A lone tyrosine marks the binding site on this Bacillus SCP2 sterol-binding domain-containing protein. It borders a leucine-rich helical patch with charged residues around the rim.

Target sequence: MKELLEQFASAVLREKHLRPILPSTPIYVCFQLDYELVFIKISTDGCEIFAKSQGRTDVWIKGDCETLQFIITGKERIRKLESENRIRLTGKLKDILLAEALFYLSEKRLSA

Starting minibinder, 86 residues: SSKKLKKEIKEQSKLIKSFKKAIKILKKEMKKSGKPSKKAKKKLKRYKKILKLLKKDLRKFKKKHKKKLKNYDDEDYEDDYELQLQ

Structure prediction before any mutation:
Amino acid sequence: MKELLEQFASAVLREKHLRPILPSTPIYVCFQLDYELVFIKISTDGCEIFAKSQGRTDVWIKGDCETLQFIITGKERIRKLESENRIRLTGKLKDILLAEALFYLSEKRLSA
Amino acid sequence: SSKKLKKEIKEQSKLIKSFKKAIKILKKEMKKSGKPSKKAKKKLKRYKKILKLLKKDLRKFKKKHKKKLKNYDDEDYEDDYELQLQ
Repeated sequence: MKELLEQFASAVLREKHLRPILPSTPIYVCFQLDYELVFIKISTDGCEIFAKSQGRTDVWIKGDCETLQFIITGKERIRKLESENRIRLTGKLKDILLAEALFYLSEKRLSA
Repeated sequence: SSKKLKKEIKEQSKLIKSFKKAIKILKKEMKKSGKPSKKAKKKLKRYKKILKLLKKDLRKFKKKHKKKLKNYDDEDYEDDYELQLQ
């Protein structure tokens, strides 16, 4: 899960057309697999990945390994998976919409 | 309150504007390359899909809170009128 998030972070830095979408106020997204938590901070400065909470979580996504991989790699949209009861999703609508867009648009396999 | 709802609408509208700008940048990059790749065309389609979904989300949000927004518009109209007179 951390490796996929690192690939996402690298894609965000490379893709100039994503810059207008990046939030000026950072958002923190938490991915939870069982007991494991991974946090990604997303901002105009890029992305940072943490193993521990930085005191703020704007979007929280709990699911199984395959489903979280689909989200991070951009194979499936966050809210589609929520509507299918495959994830639990918590956060303000604006933050959820932004996270969904960023992960869906940064599909890495298309570049390879 | 209705003020909170109007702020949310403004934030979603701002996000939609940001995506329109992103699409414009992507299209400009594709024209510079002369022959946009299959991957670039697929990426543009994904951006357009997200923009369509964002617009749909905003319409649903407005519809869901239509009654509360209507009451705020009446109250906001009176406030705006007073502010203009000051």

The binder laid two helices across this patch, the first along the target's Pro20, Ile21 and Lys94, the second along its Tyr104, Leu105 and Arg77. Each mutant was made from the running best and compared with it. All structures and effects here come from computational prediction, not measurement, and real binding may differ.

## Gln12→Ala

Gln12→Ala was predicted to be beneficial and became the running best. In the first helix, glutamine had rested on the target's Leu97, whereas alanine met Leu93. The binder's Glu8 gained a hydrogen bond to that leucine's backbone, and its Glu11 a salt bridge to target Lys92. The smaller side chain probably let the helix settle closer.

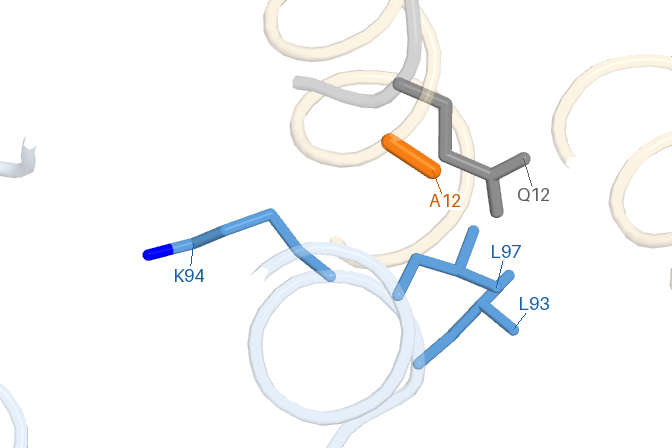
Gln12→Ala, with the old side chain gray, the new one orange, and target Leu93, Lys94 and Leu97 blue. Throughout, dashed lines are the polar contacts of just the one model drawn; the text counts only contacts that most of the models share.

## Ala12→Met/Phe19→Met

Ala12→Met/Phe19→Met was predicted to be neutral and was not kept. Met12 still touched target Leu93, while Met19 held target Ile21 and Leu105 but lost Ala101. Flexible hydrophobic side chains seemed acceptable substitutes.

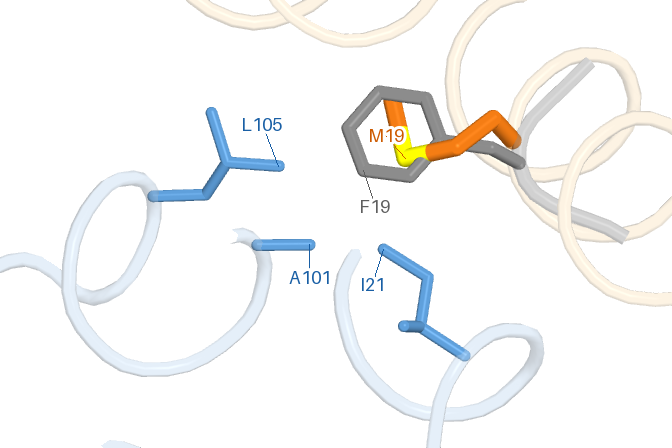
Phe19→Met beside target Ile21, Ala101 and Leu105.

## Arg46→Pro/Lys49→Glu

Arg46→Pro/Lys49→Glu, in the second helix, was expected to hurt. Arginine had hydrogen-bonded to the target backbone at Gly74 and Tyr104 and paired with Glu107, but proline reached only Lys108. Glu49 gained a hydrogen bond to target Tyr104. Proline may have strained the helix, though neither mutation was tried alone.

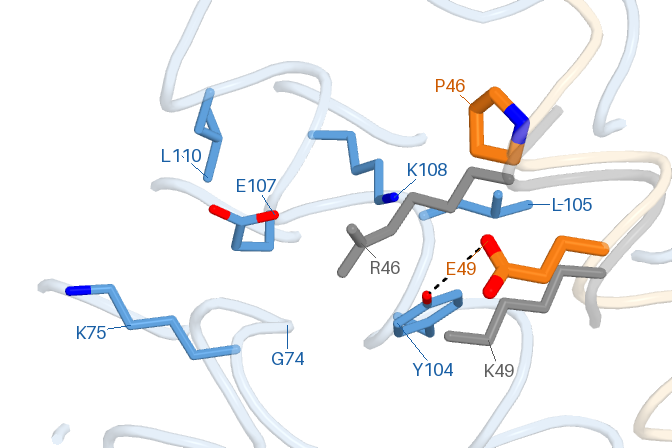
Arg46→Pro/Lys49→Glu near target Gly74, Tyr104, Glu107 and Lys108.

## Phe19→Tyr/Ile50→Leu

Phe19→Tyr/Ile50→Leu was predicted to diminish binding sharply. Position 19 lost target Leu105, position 50 traded target Glu100 for Arg77, and the first helix lost contacts with target Lys92 and Leu93. A hydroxyl on the greasy patch or leucine's different branching could have shifted the binder.

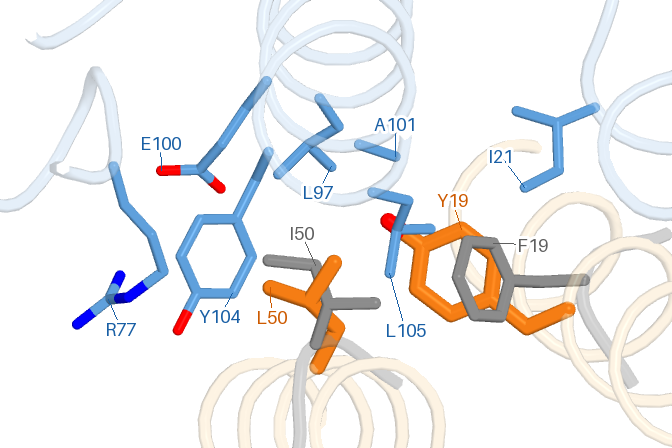
Phe19→Tyr/Ile50→Leu among target Ile21, Ala101, Tyr104 and Leu105.

## Phe61→Val

The single mutation Phe61→Val was predicted to be deleterious. The ring had reached from the second helix to target Leu93, while valine made no lasting contact. The binder's Glu8 and Ala12 also let go of that leucine, suggesting that the ring helped seat both helices.

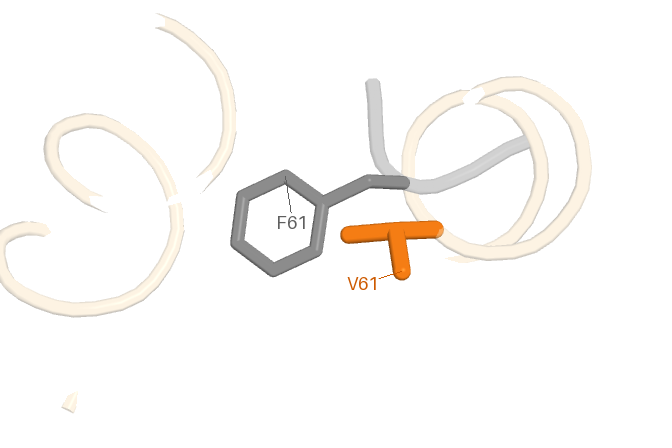
Phe61→Val, with the old binder overlaid on the new pose and no target residue close enough to draw.

## Glu78→Asp

Glu78→Asp was expected to make no real difference, and the running best stood. Neither acid engaged the target steadily from this distant stretch of the second helix.

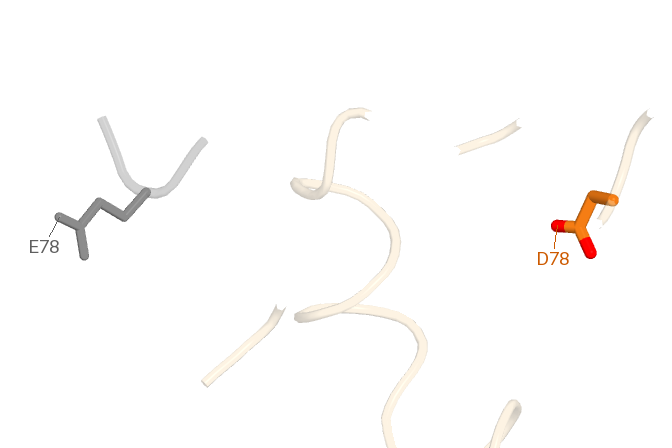
Glu78→Asp, with the old binder overlaid on the new pose and no target residue in range.

## Lys43→Ser/Arg46→Phe

Binding was predicted to diminish with Lys43→Ser/Arg46→Phe. Serine gave up the salt bridge to target Glu15, and phenylalanine only grazed target Leu105 in place of arginine's polar network. Removing both positive charges near the target's acidic loop residues may have been the cost.

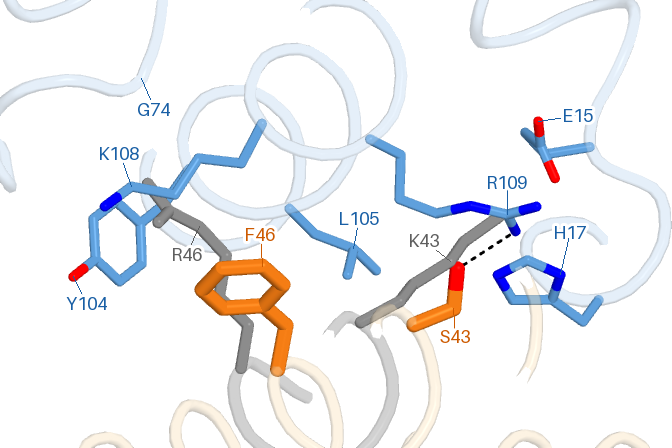
Lys43→Ser/Arg46→Phe near target Glu15, His17, Tyr104 and Leu105.

## Glu8→Asp/Leu54→Tyr

The Glu8→Asp/Leu54→Tyr pair was expected to hurt. The shorter Asp8 lost the hydrogen bond to the backbone of target Leu93. Where Leu54 had touched only target Leu97, tyrosine added packing and hydrogen bonds extending to Glu100 and Ala101. Either the lost reach or the added bulk could have been responsible.

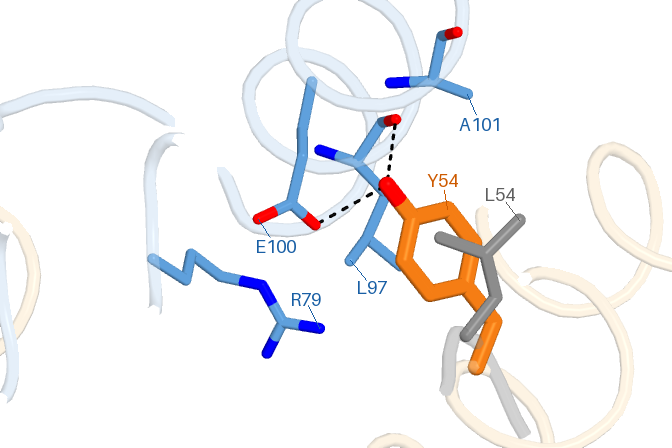
Leu54→Tyr against target Arg79, Leu97, Glu100 and Ala101.

## Leu26→Pro/Ile50→Val

Leu26→Pro/Ile50→Val was predicted to be deleterious. Pro26 still met target His17, while the smaller Val50 no longer reached target Glu100. With the contacts so little changed, proline's disruption of the first helix was a plausible cause, as was thinner packing at position 50.

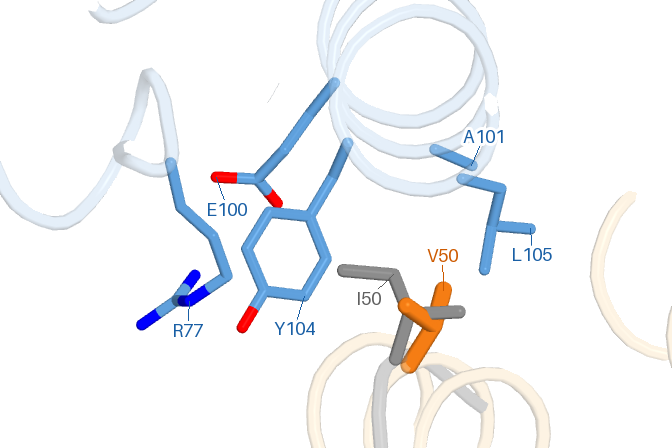
Ile50→Val beside target Glu100, Ala101, Tyr104 and Leu105.

## Arg46→Ile

For Arg46→Ile the predicted effect was neutral, so arginine stayed. Isoleucine replaced the hydrogen bonds and salt bridge with packing against target Leu105 and Arg109. Arginine's network thus looked dispensable, and the earlier setbacks here more likely reflected the particular replacements or their partner mutations.

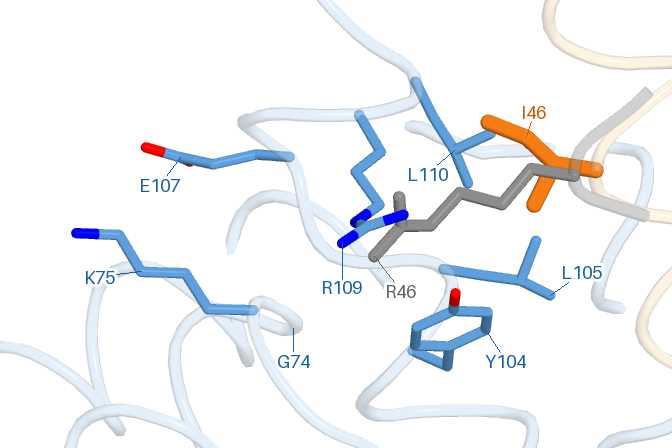
Arg46→Ile near target Tyr104, Leu105, Glu107 and Arg109.

## Ala22→Tyr/Ile50→Tyr

Together, Ala22→Tyr/Ile50→Tyr were predicted to diminish binding. Tyr22 hydrogen-bonded to target His17, which alanine had only brushed, and Tyr50 added hydrogen bonds to target Leu97, Glu100 and Ala101. However, the first helix lost contacts along target Lys92 to Lys94, perhaps because the rings levered it away.

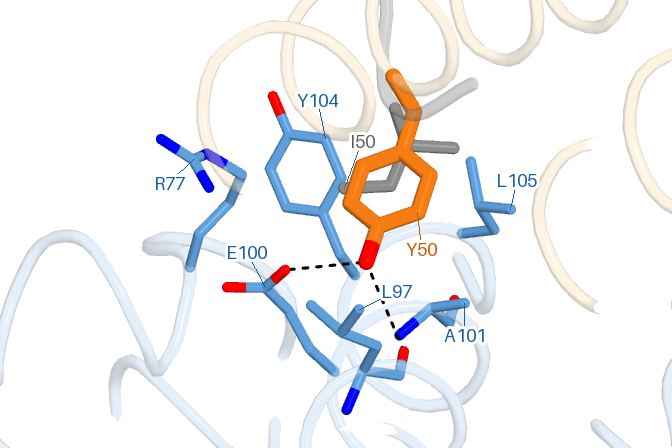
Ile50→Tyr among target Leu97, Glu100, Ala101 and Tyr104.

## Lys42→Ser/Leu54→His

Lys42→Ser/Leu54→His was expected to help, and both mutations entered the running best. Histidine kept leucine's packing on target Leu97 and added hydrogen bonds to its backbone and to Glu100. Ser42 lost contact with target Leu110, while the binder's Glu29 paired with target Lys16. A compact polar ring plausibly suited the edge of the patch, but its share of the gain was not isolated.

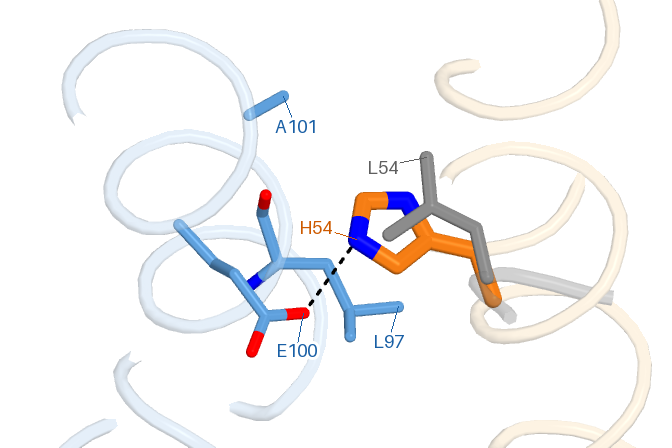
Leu54→His beside target Leu97, Glu100 and Ala101.

## Ile50→Met

Ile50→Met was predicted to be neutral and was set aside. Methionine kept target Arg77, Ala101 and Tyr104 and exchanged Leu105 for Glu100, apparently an even trade.

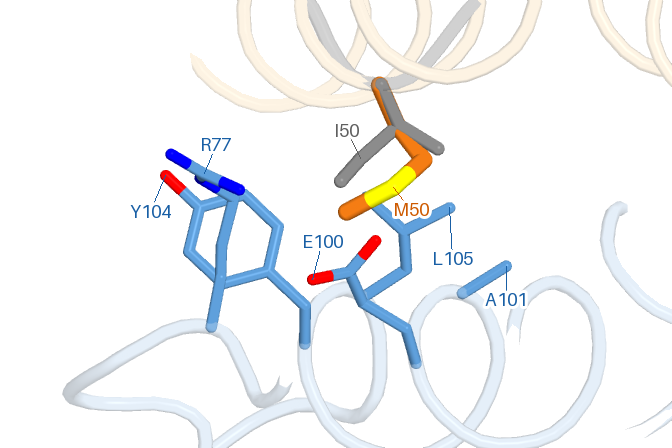
Ile50→Met among target Arg77, Glu100, Tyr104 and Leu105.

## His54→Tyr

His54→Tyr was predicted to be strongly deleterious. Tyrosine retained histidine's partners and added target Ala101, but the binder's Leu15 came off target Ile21 and Lys94, and its Ala22 off target Pro20. Both mutants carrying Tyr54 fared worse, suggesting that this ring was too large to fit without displacing the first helix.

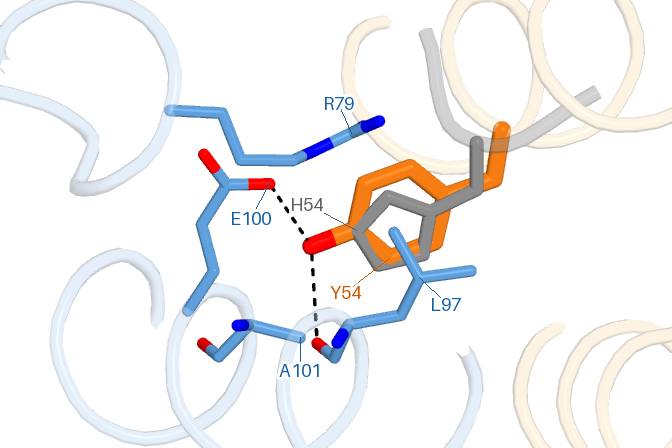
His54→Tyr against target Arg79, Leu97, Glu100 and Ala101.

## Leu15→Gln/Leu26→Lys

Leu15→Gln/Leu26→Lys was expected to hurt. Leu15 had nestled among target Ile21, Lys94, Leu97 and Leu98, and glutamine kept only Leu98. Lys26 still lay against target His17. The polar amide in a hydrophobic hollow seemed the likelier liability, though the two were not separated.

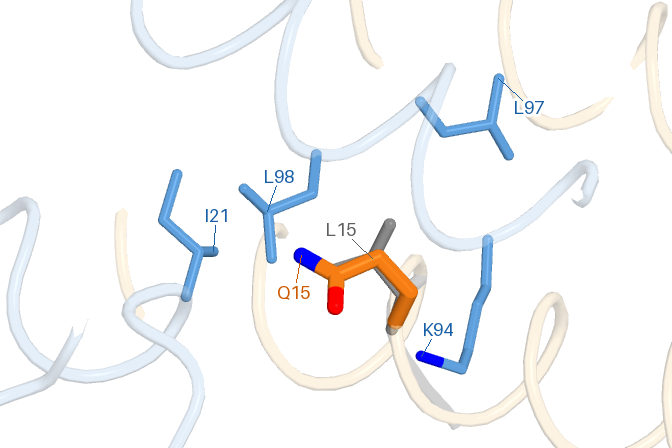
Leu15→Gln among target Ile21, Lys94, Leu97 and Leu98.

## Glu11→Phe/Lys49→Ala

With Glu11→Phe/Lys49→Ala, predicted binding diminished greatly. Phe11 stayed on target Lys94 but could not form the salt bridge to Lys92, and the binder's Glu8 and Ala12 lost target Leu93. Ala49 removed a positive charge near target Arg77, but any relief was evidently outweighed.

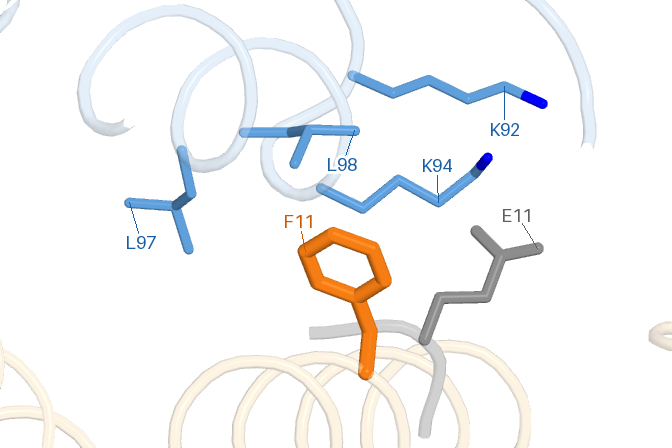
Glu11→Phe near target Lys92, Lys94, Leu97 and Leu98.

## Glu11→Asp

Glu11→Asp was expected to neither help nor hurt, and glutamate remained. Aspartate also lost the bridge to target Lys92 while touching Lys94. Negative charge near these lysines may therefore have mattered more than that particular pairing.

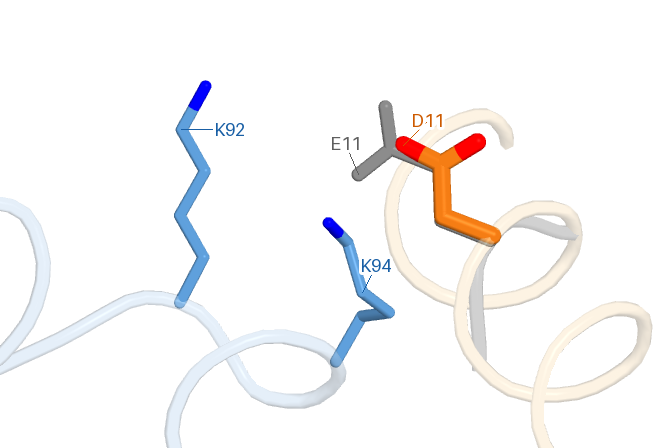
Glu11→Asp beside target Lys92 and Lys94.

## Leu15→Tyr/Ile50→Met

Leu15→Tyr/Ile50→Met was predicted to boost binding, and both were kept. Tyr15 preserved leucine's packing and added a hydrogen bond to the backbone of target Leu97. Met50 retained isoleucine's partners and also reached target Glu100. Since Ile50→Met alone had been neutral, the gain probably came from the tyrosine, alone or in concert with methionine.

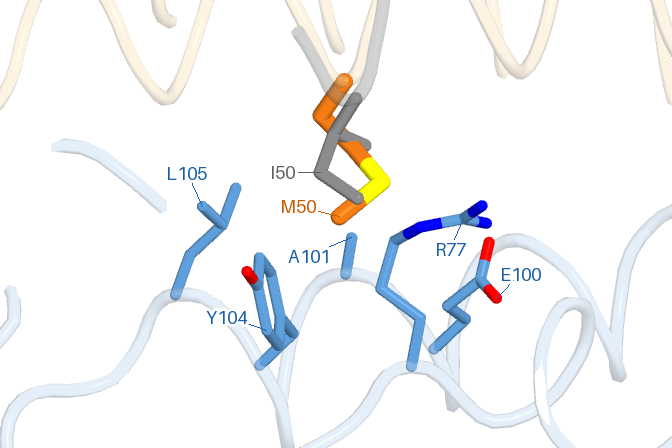
Ile50→Met against target Arg77, Glu100, Ala101, Tyr104 and Leu105.

## The final design

The overall best carried Gln12→Ala/Leu15→Tyr/Lys42→Ser/Ile50→Met/Leu54→His. It was predicted to be far better than the start, with a confidently modelled interface.

Final sequence: SSKKLKKEIKEASKYIKSFKKAIKILKKEMKKSGKPSKKAKSKLKRYKKMLKLHKKDLRKFKKKHKKKLKNYDDEDYEDDYELQLQ

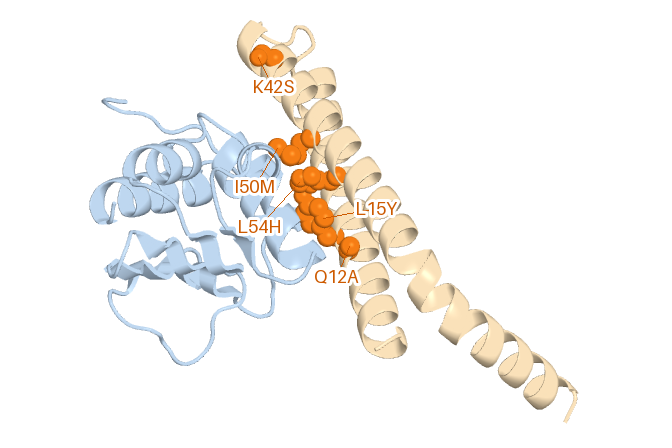
The final complex, with the target pale blue, the binder pale orange, and side chains that differ from the start as orange spheres.

## What the target wants

The predictions favored a hydrophobic core over the target's Ile21, Leu97, Leu98, Ala101, Tyr104 and Leu105. On the binder, that meant tyrosine at 15, phenylalanine or possibly methionine at 19, and isoleucine or methionine at 50. Alanine at 12 and phenylalanine at 61 held target Leu93, and histidine at 54 combined packing with a hydrogen bond to target Glu100.

Around the rim, the favored designs kept binder Glu8 and an acid at 11 near target Lys92 and Lys94, Lys43 opposite target Glu15, and Asp57 opposite target Arg79, although Asp57 was never varied. Binder position 46 accepted arginine or isoleucine.

The predictions argued most directly against tyrosine at 54 and valine at 61. From paired mutations only, they also disfavored proline within either helix, glutamine at 15, phenylalanine at 11, and tyrosine at 19, 22 or 50. Extra local contacts were generally a poor bargain when the first helix loosened its hold on the target's Lys92 to Lys94.